Reading a nanobody against an anti-sigma-factor antagonist, one substitution at a time

Let me begin with a tryptophan. It is the only one in the site we are looking at, it sits on a helix, and its broad aromatic face offers a binder something large and greasy to lie against. Around it the target shows small alanines, several leucines, a valine, and a few polar or acidic residues at the edges.

The target is an anti-sigma-factor antagonist from Thioalkalivibrio sulfidiphilus, possibly one domain of the full protein. Proteins of this family bind anti-sigma factors and so help set sigma factors free.

The target's sequence is: MSQDAGFESEGDTLRLHGGLDLATVAGLWSSSQRLFESTQPPARVDVSAVDRVDSAGVALLVQWVGMARARGVALRVEGMSPAMGDLIALADLEPLLPVVDDQTARQRENP

The binder is a nanobody, numbered straight along its chain, and it starts as: QVQLVESGGGLVQPGRSLRLSCAASGYTFFLLLIAWYRQAPGKQRELVASILRKGLIEYADSVKGRFTISRDNGKNTVYLQMNSLKPEDTAVYYCNVLFSDYWGQGTQVTVSS

This is the structural model for those sequences.
């Protein structure tokens, strides 16, 4: 609570807000762990409301992707800031984050 | 599962240095993010430093400028160099992957005059 970080779970989407960094990842992990260990983990993580990010925060995203994959879910991370994208690229984490920025746009835009 | 073994703690005077080691065995594939934590008696365990691949590093404010985390991938070992030690750094130090519920015994650091 004092770190001003959290998430809301809505359907298959986890919406993050506040900081995604070293100060917050332990709490975010603790509160999200059961969701990602369930048989129906989130399919989407929306980070558009995240206002602070560092490499520890990016590592949490990778951890969540791996957990969802273990349950057969291809977790998508949406709303990434340029700073977040830069960290992912700098750490060579793109292969570990199945980022779907524009590759399936035609499938998702036309229901 | 990861198995991580901490070593290098000891009793030192304020202002001195210690170097802690975190040796990983059988688990190099999953060394995405390694972190050092510490826990003083009666307090909650806290993160003090983390290191991600390609050397991306974060520090808690309380240790910035005094502690340096580093990694030797060839030896599957992460280090914490602790300089200018203060009595408030006294704690059991643990290394772990950032998102694990399993904890080793840690290594005791005591800073006392």
């Amino acid at each position: 609570m004092s770190q001003d970080a959290g998430f809301e779970s809505e359907g298959d989407t986890l919406r993050l807000h506040g900081g995604l960094d070293l100060a917050t990842v332990a709490g975010l992990w603790s509160s999200s762990q059961r969701l990602f260990e369930s048989t129906q983990p989130p399919a989407r993580v929306d980070v558009s409301a995240v206002d602070r990010v560092d490499s520890a925060g990016v590592a949490l995203l990778v951890q969540w992707v791996g957990m969802a994959r273990a349950r057969g879910v291809a977790l998508r991370v949406e709303g990434m800031s340029p700073a977040m994208g830069d960290l992912i690229a700098l750490a060579d984490l793109e292969p570990l984050l199945p980022v779907v920025d524009d590759q399936t746009a035609r499938q998702r835009e036309n229901p | 599962q990861v198995q991580l073994v901490e070593s290098g703690g000891g009793l030192v005077q304020p202002g001195r240095s210690l170097r802690l080691s975190c040796a990983a065995s059988g688990y190099t594939f999953f060394l995405l993010l390694i972190a050092w934590y510490r826990q003083a008696p009666g307090k909650q365990r806290e993160l003090v430093a983390s290191i991600l691949r390609k050397g991306l590093i974060e520090y808690a404010d309380s240790v910035k400028g005094r502690f340096t985390i580093s990694r030797d991938n060839g030896k599957n070992t992460v280090y914490l160099q602790m300089n200018s030690l203060k009595p408030e750094d006294t704690a059991v130090y643990y290394c772990n992957v950032l998102f694990s519920d399993y904890w080793g015994q840690g290594t005791q650091v005591t800073v006392s005059s």

Everything I report here, structures and outcomes alike, is a model's prediction; none of it was measured at the bench.

In the starting model, the binder's Phe99, in CDR3, lies against the target's Val25, Trp29, Ala59, Leu60 and Gln63. CDR1 brings Leu33 to Ala56 and Ala59. CDR2 brings Arg53 and Lys54 to the Ala91-Asp92 stretch, Leu56 to Ser55, Leu90 and Ala91, and Glu58 to Leu22, Asp54 and Ser55. Each variant is compared with the incumbent, the best design so far, and replaces it only if it is predicted to do better.

1. The first substitution is p.Arg53Met, in CDR2. Computationally, the binder carrying it binds far less favorably than the incumbent, which stays. Arg53 starts with a side-chain hydrogen bond to the backbone of the target's Ala91 and a contact with Asp92. The methionine variant gives no pose firm enough to read. A likely reason is that methionine, uncharged and apolar, cannot replace that hydrogen bond.

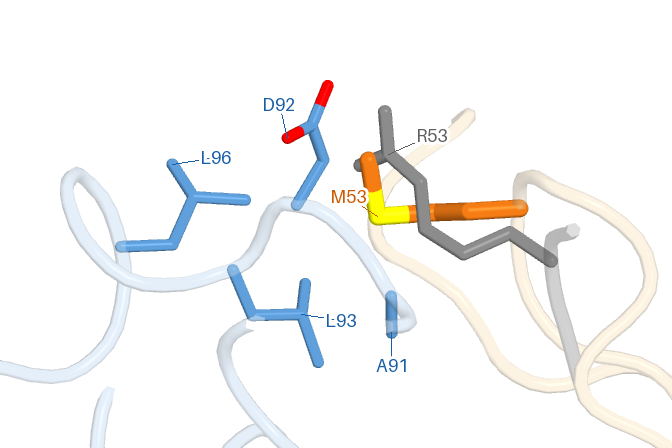
Close-up of p.Arg53Met, with the old side chain in gray, the new one in orange, and the target's Ala91, Asp92, Leu93 and Leu96 in blue. Only one of the repeated predictions is pictured each time, with dashes for its possible hydrogen bonds; the text follows the consensus of the predictions, so the two can differ.

2. Next comes p.Glu58Asn, at the far end of CDR2. When it is introduced into the incumbent, predicted binding to the target declines, so the glutamate stays. Glu58 hydrogen-bonds to Ser55, both side chain and backbone, and touches Leu22 and Asp54. It also places a negative charge near Asp54, which should be a cost. Asparagine removes that charge, but its contacts cannot be read with confidence. Perhaps its shorter side chain serves Ser55 less well.

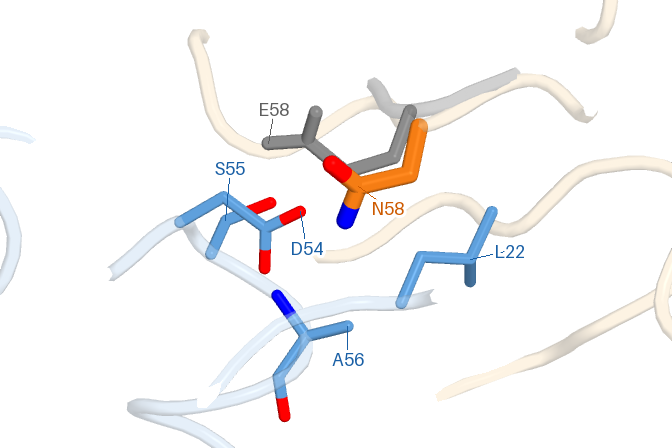
Close-up of p.Glu58Asn, the variant laid onto the earlier design's pose, with the target's Leu22, Asp54, Ser55 and Ala56.

3. Back to position 53, now with p.Arg53Gly. Predicted binding of the target by this binder deteriorates after the substitution, and the incumbent keeps its arginine. Glycine has no side chain to offer the backbone of Ala91 or to rest against Asp92, and the model settles on no dependable arrangement. The loss of the arginine's hydrogen bond is again the plausible explanation.

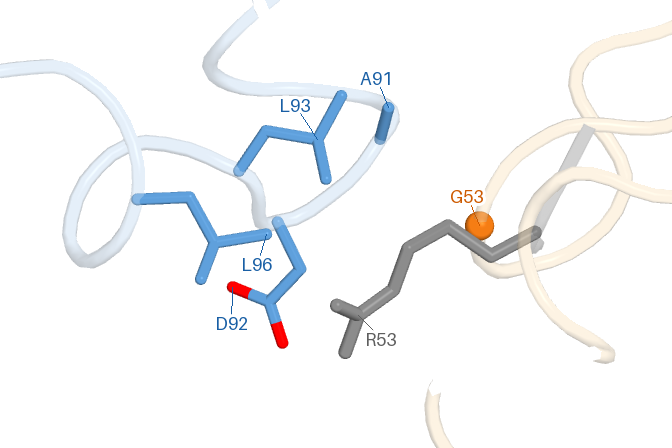
Close-up of p.Arg53Gly, with the target's Ala91, Asp92, Leu93 and Leu96.

4. In CDR3 we try p.Leu98Lys. Should it be adopted, the target is expected to be held much more weakly; the incumbent is unchanged. Leu98 touches the target's Ala56. The substitution exchanges an apolar side chain for a long, positively charged one, and the model is unsure where that lysine goes. Without a trustworthy pose, the contacts do not tell us why the prediction falls so far.

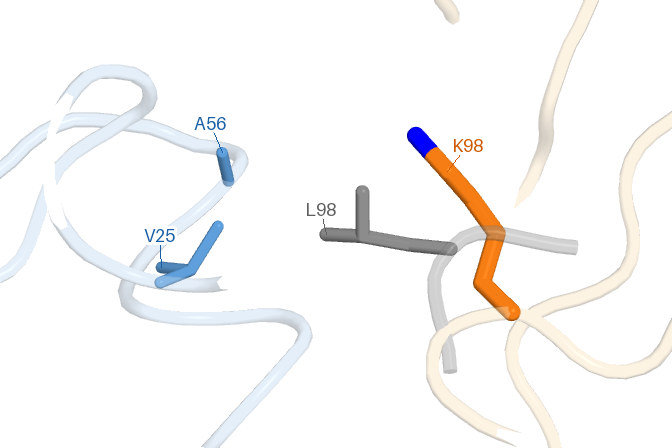
Close-up of p.Leu98Lys, with the target's Val25 and Ala56.

5. Now CDR1, with p.Leu33Phe. In this variant, the binder's predicted hold on the target is stronger, and Phe33 is carried forward into a new incumbent. Leucine at this position touches Ala56 and Ala59. Phenylalanine keeps Ala59, gives up Ala56, and reaches Val62 and Leu93. Nearby, the binder's Lys54 gains contact with Asp92 while Arg53 loses its own. The larger aromatic ring probably helps by covering more of the target's apolar surface.

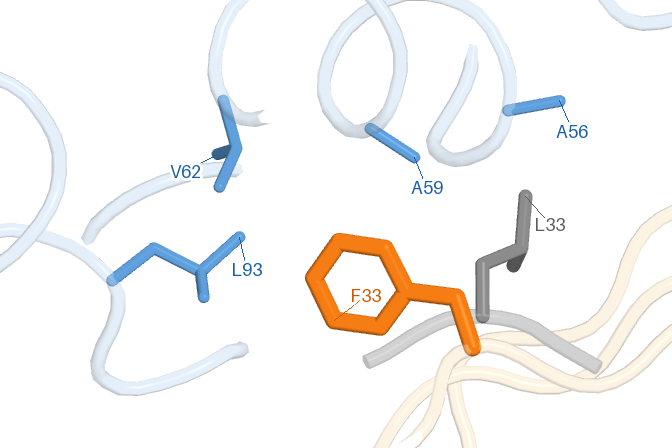
Close-up of p.Leu33Phe, with the target's Ala56, Ala59, Val62 and Leu93.

6. With Phe33 in place, we turn to p.Leu56Ile in CDR2. Computationally, the binder carrying it binds less favorably than the incumbent, so Leu56 remains. Leucine lies against Ser55, Leu90 and Ala91; isoleucine keeps the last two and loses Ser55. The two side chains are equally greasy and have the same number of atoms, so the difference may be one of shape, with leucine fitting this spot better.

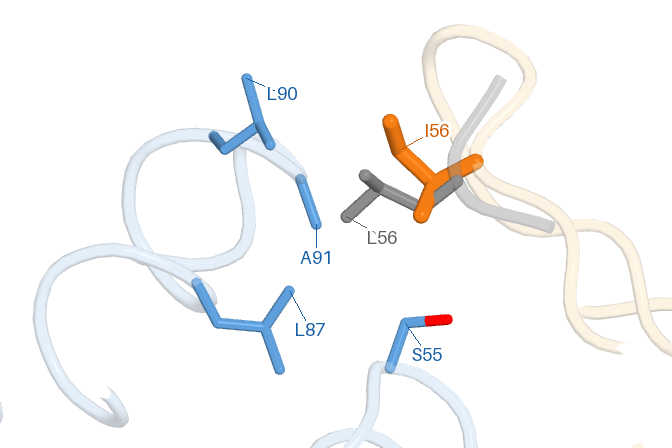
Close-up of p.Leu56Ile, with the target's Ser55, Leu87, Leu90 and Ala91.

7. At the tip of the CDR3 contact we test p.Phe99Tyr. When it is introduced into the incumbent, predicted binding to the target declines sharply, and Phe99 is retained. The phenylalanine touches Val25, Trp29, Ala59, Leu60 and Gln63. Tyrosine keeps the aromatic ring and adds a hydroxyl, yet its placement is too uncertain to interpret. One inference is that the extra polar group is unwelcome among largely apolar neighbors.

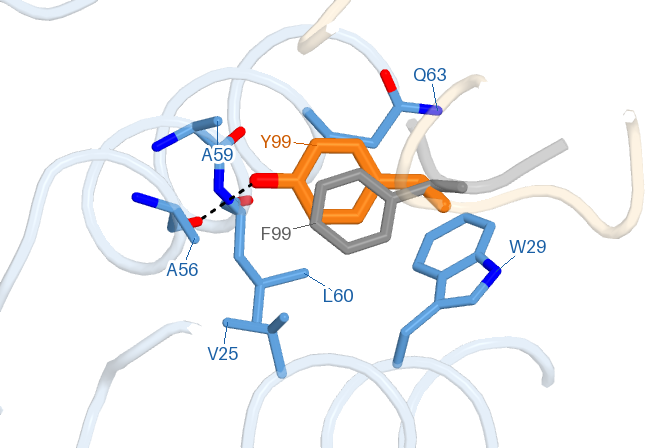
Close-up of p.Phe99Tyr, with the target's Val25, Trp29, Ala56, Ala59, Leu60 and Gln63.

8. Position 58 returns, this time as p.Glu58Ile. Predicted binding of the target by this binder deteriorates badly after the substitution; the incumbent holds its place. Glu58 still hydrogen-bonds to Ser55 and lies near Leu22 and Asp54. Isoleucine would relieve the like charge beside Asp54, but its side chain cannot form hydrogen bonds. That loss probably matters more than the relief, although the variant's own contacts are not reliably placed.

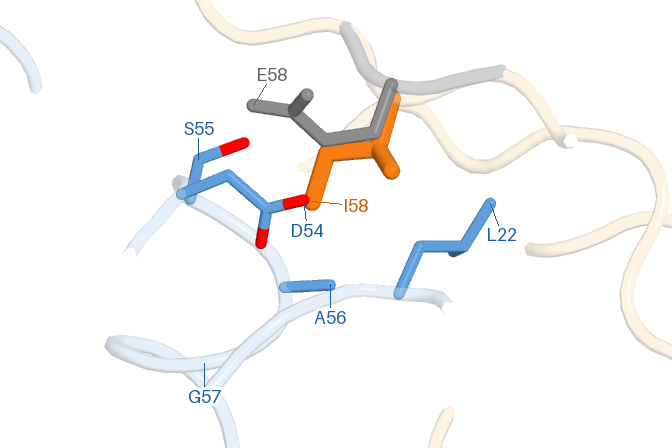
Close-up of p.Glu58Ile, the variant laid onto the earlier design's pose, with the target's Leu22, Asp54, Ser55, Ala56 and Gly57.

9. The next substitution is p.Phe99Pro. Should it be adopted, the target is expected to be held much more weakly, and the incumbent goes on unaltered. Proline still touches Trp29, Leu60 and Gln63, but Val25 and Ala59 are lost. The whole pose shifts too: Phe33 trades Val62 and Leu93 for Ser55 and Ala56, Leu52 meets Ala91, and Glu58 leaves Leu22. Proline is smaller and not aromatic, which probably leaves this apolar area less well filled.

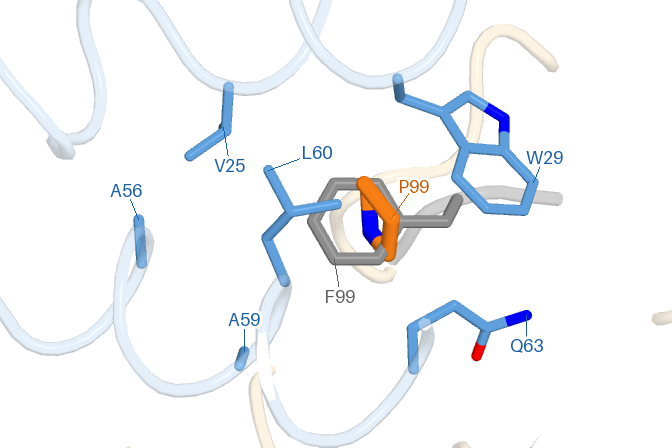
Close-up of p.Phe99Pro, with the target's Val25, Trp29, Ala56, Ala59, Leu60 and Gln63.

10. A quieter place now: p.Leu32Ile, in CDR1, beside Phe33. In this variant, the binder's predicted hold on the target is weaker, so Leu32 stays. Neither leucine nor isoleucine makes a lasting contact with the target. The contacts therefore leave this result unexplained. An effect within the binder's own loop is possible, but nothing here demonstrates it.

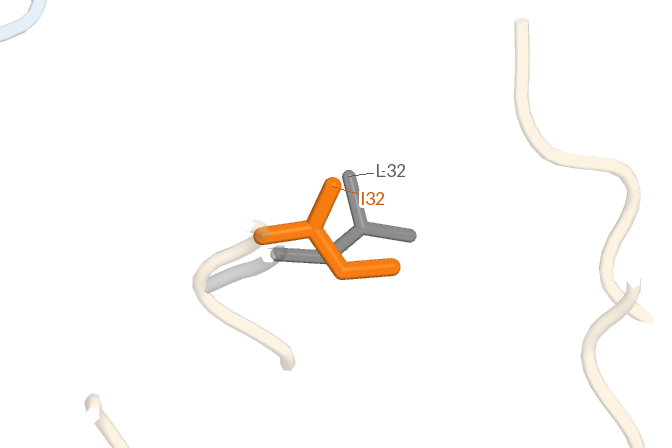
Close-up of p.Leu32Ile, where no target residue is close enough to be drawn.

11. We return to CDR2 with p.Leu56Arg. Computationally, the binder carrying it binds far less favorably than the incumbent, and the leucine is kept. Arginine still reaches Leu90 and Ala91 but loses Ser55, and the neighboring Glu58 also loses its contact with Ser55. The likely trouble is a positive charge placed against an apolar leucine and alanine, where it finds no charged partner.

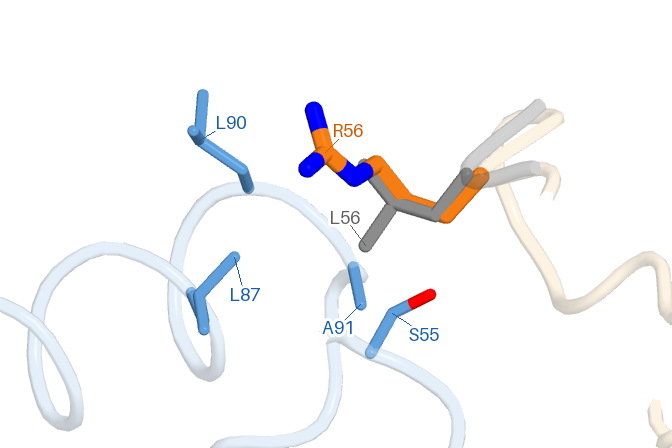
Close-up of p.Leu56Arg, with the target's Ser55, Leu87, Leu90 and Ala91.

12. The same position takes an aromatic ring in p.Leu56Phe. When it is introduced into the incumbent, predicted binding to the target declines, so Leu56 survives again. On contacts alone this looks attractive: phenylalanine keeps Ser55, Leu90 and Ala91 and adds Leu87. The backbone of Phe99 also gains a hydrogen bond to Gln63, while Asp101 loses its hydrogen bond to Gln33. Perhaps the ring is simply too bulky here, and the added contacts do not repay the disturbance.

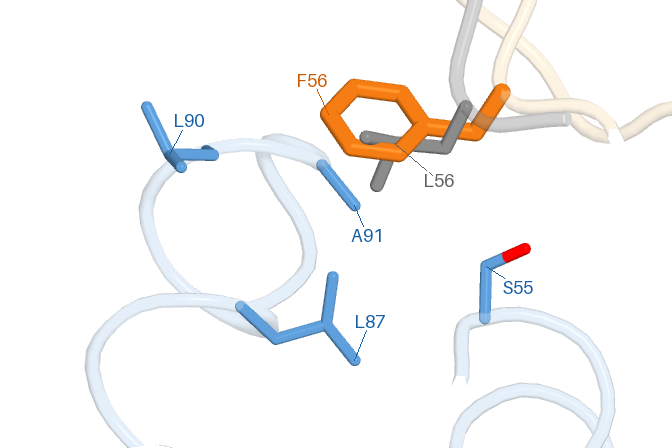
Close-up of p.Leu56Phe, with the target's Ser55, Leu87, Leu90 and Ala91.

13. We now repeat p.Arg53Gly, but in the background that carries Phe33. Predicted binding of the target by this binder deteriorates greatly after the substitution, and Arg53 is kept. In this incumbent the arginine side chain hydrogen-bonds to the backbone of Asp92. Glycine only grazes Ala91. The pose moves as well, with Phe33 leaving Val62 and Leu93 for Ser55 and Ala56. As before, the missing side-chain hydrogen bond is a reasonable explanation.

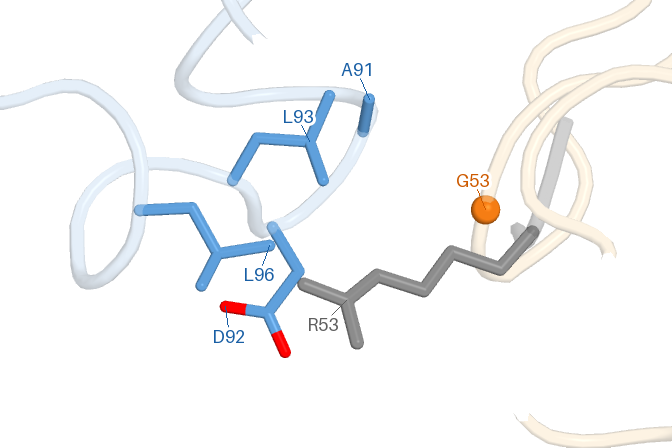
Close-up of p.Arg53Gly in the Phe33 background, with the target's Ala91, Asp92, Leu93 and Leu96.

14. At position 98 we try a neutral polar side chain, p.Leu98Gln. Should it be adopted, the target is expected to be held more weakly, and the incumbent retains Leu98. Both leucine and glutamine make only light contact with Ala56 and Ala59, so the position itself hardly changes. Elsewhere, Phe33 loses Leu93 and Glu58 loses its contact with Ser55. Those losses accompany the decline, but they do not establish its cause.

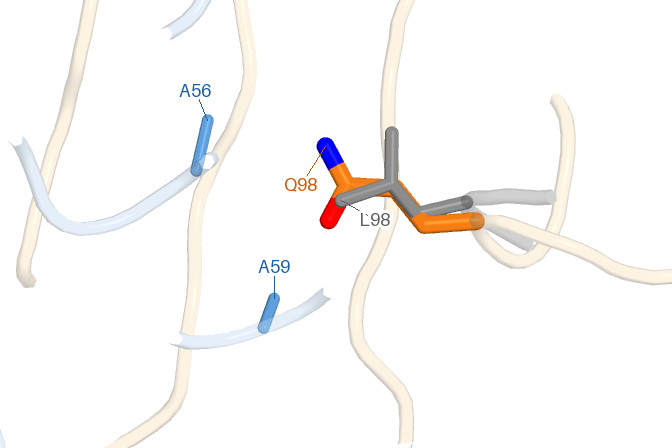
Close-up of p.Leu98Gln, with the target's Ala56 and Ala59.

15. The same residue now becomes acidic, in p.Leu98Asp. In this variant, the binder's predicted hold on the target is far stronger, and Asp98 joins Phe33 in a new incumbent. Yet the aspartate merely brushes Gln63, where leucine lightly met Ala56 and Ala59. Phe33 gains Ala56 but loses Val62 and Leu93, and Leu52 gains Ala91. The negative charge may matter, but no contact reveals a partner for it, so the size of the gain remains unexplained.

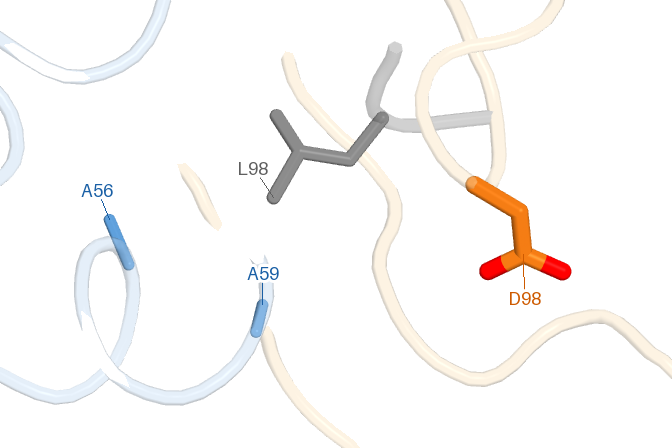
Close-up of p.Leu98Asp, with the target's Ala56 and Ala59.

16. With both changes aboard, we test p.Phe99Leu. Computationally, the binder carrying it binds far less favorably than the incumbent, which remains in place. Phe99 still touches Val25, Trp29, Ala59, Leu60 and Gln63. Leucine is apolar as well, but it is smaller and has no aromatic ring, and the model cannot place it convincingly. Greasiness alone, it seems, is not enough beside Trp29.

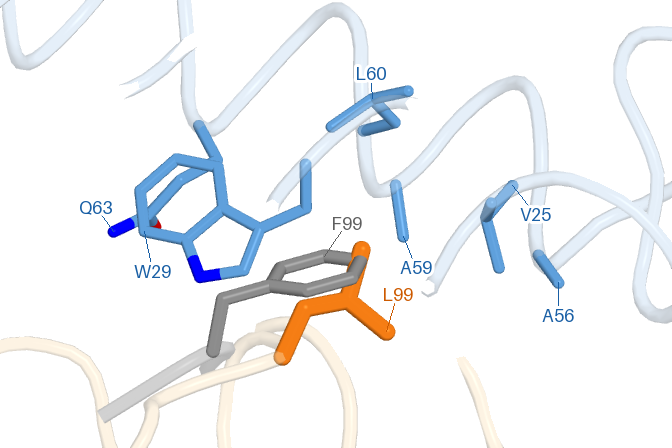
Close-up of p.Phe99Leu, with the target's Val25, Trp29, Ala56, Ala59, Leu60 and Gln63.

17. A harsher cut at the same position is p.Phe99Ser. When it is introduced into the incumbent, predicted binding to the target declines steeply, and the phenylalanine stays. Serine is small and polar, so it can offer little to the apolar surface that Phe99 covers. That mismatch is the probable reason, though once more the variant's pose is too doubtful for its contacts to be described.

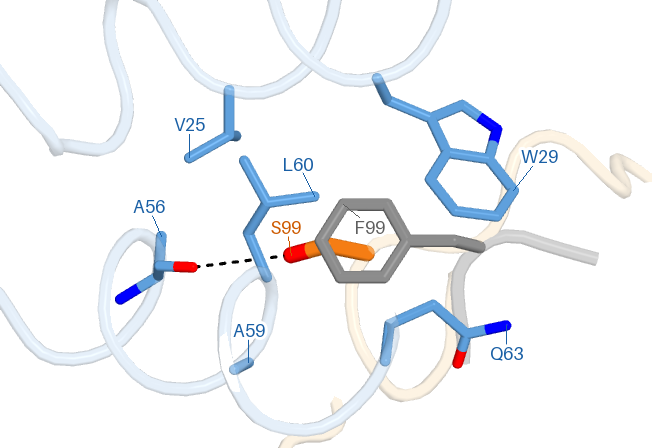
Close-up of p.Phe99Ser, with the target's Val25, Trp29, Ala56, Ala59, Leu60 and Gln63.

18. In CDR2 we examine p.Leu52Gln. Predicted binding of the target by this binder deteriorates severely after the substitution, and Leu52 is retained. Leucine lies against Ser55 and Ala91. Glutamine stays with Ser55 and even gains a side-chain hydrogen bond to its backbone, but it loses Ala91. The new hydrogen bond apparently does not make up for putting a polar side chain where an apolar one met the alanine.

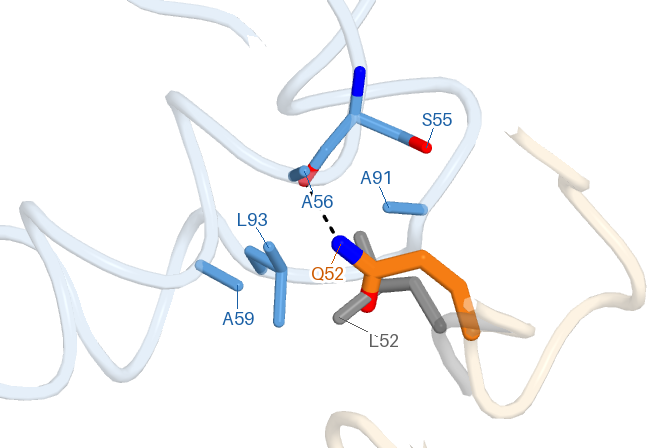
Close-up of p.Leu52Gln, with the target's Ser55, Ala56, Ala59, Ala91 and Leu93.

19. Finally for position 98, p.Asp98Gly. Should it be adopted, the target is expected to be held more weakly, so the incumbent keeps its aspartate. Glycine loses the slight touch on Gln63. Meanwhile, Arg53 gains contact with Asp92, and the backbone of Phe99 gains a hydrogen bond to Trp29. These apparent gains do not rescue the prediction. Losing the negative charge may be what hurts, but the contacts cannot confirm it.

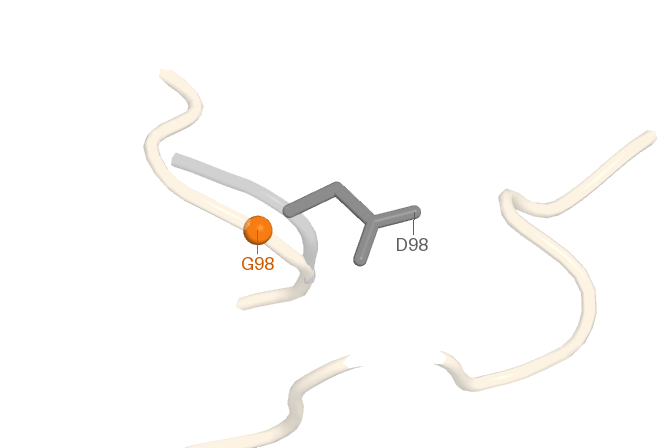
Close-up of p.Asp98Gly, where no target residue is close enough to be drawn.

That closes the series. The overall best design carries p.Leu33Phe/p.Leu98Asp, and its predicted binding is far better than that of the starting nanobody. Its full sequence is: QVQLVESGGGLVQPGRSLRLSCAASGYTFFLLFIAWYRQAPGKQRELVASILRKGLIEYADSVKGRFTISRDNGKNTVYLQMNSLKPEDTAVYYCNVDFSDYWGQGTQVTVSS

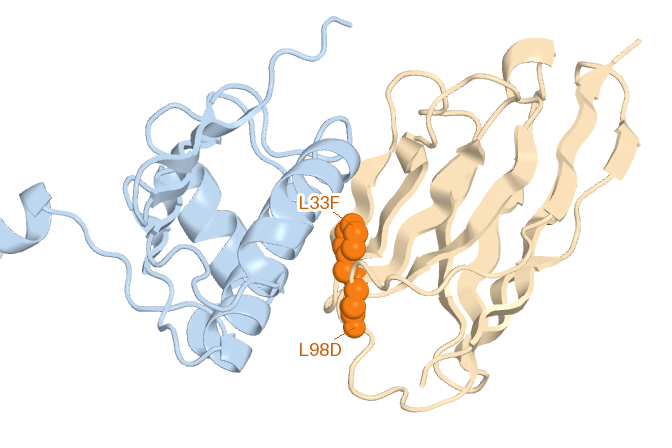
The whole final complex, with the target in pale blue, the binder in pale orange, and the side chains that differ from the start shown as orange spheres.

So what does this target want from a binder? Around Trp29, the predictions favor phenylalanine at position 99: aromatic, large and without a hydroxyl. Tyrosine, leucine, proline and serine are all predicted to be much poorer there.

At position 33, phenylalanine is favored over leucine, the only alternative tried. In the final model it rests on Ala56 and Ala59, so its benefit does not depend on keeping Val62 and Leu93. At position 56, the predictions favor leucine: isoleucine, phenylalanine and arginine all lose ground, so both shape and an apolar character seem to count. Leu52 should also stay apolar, judging by the single glutamine tested.

The polar edge asks for something different. Keep Arg53, whose side chain can hydrogen-bond to the target's backbone around Ala91 and Asp92; methionine and glycine cannot. Keep Glu58 for its hydrogen bonds to Ser55, despite the nearby Asp54. Lys54 beside Asp92 and Asp101 with Gln33 look useful in the model, but neither was varied.

At position 98, aspartate is favored over leucine, lysine, glutamine and glycine. A negative charge is the feature that sets it apart, but its role remains a guess. Leu32 is a reminder that a residue without steady target contact can still matter to the prediction.

What the predictions advise against is trimming or adding polarity to Phe99, placing a charge at Leu56, removing the hydrogen-bonding side chains at 53 and 58, and trusting a longer list of contacts as proof of a better binder.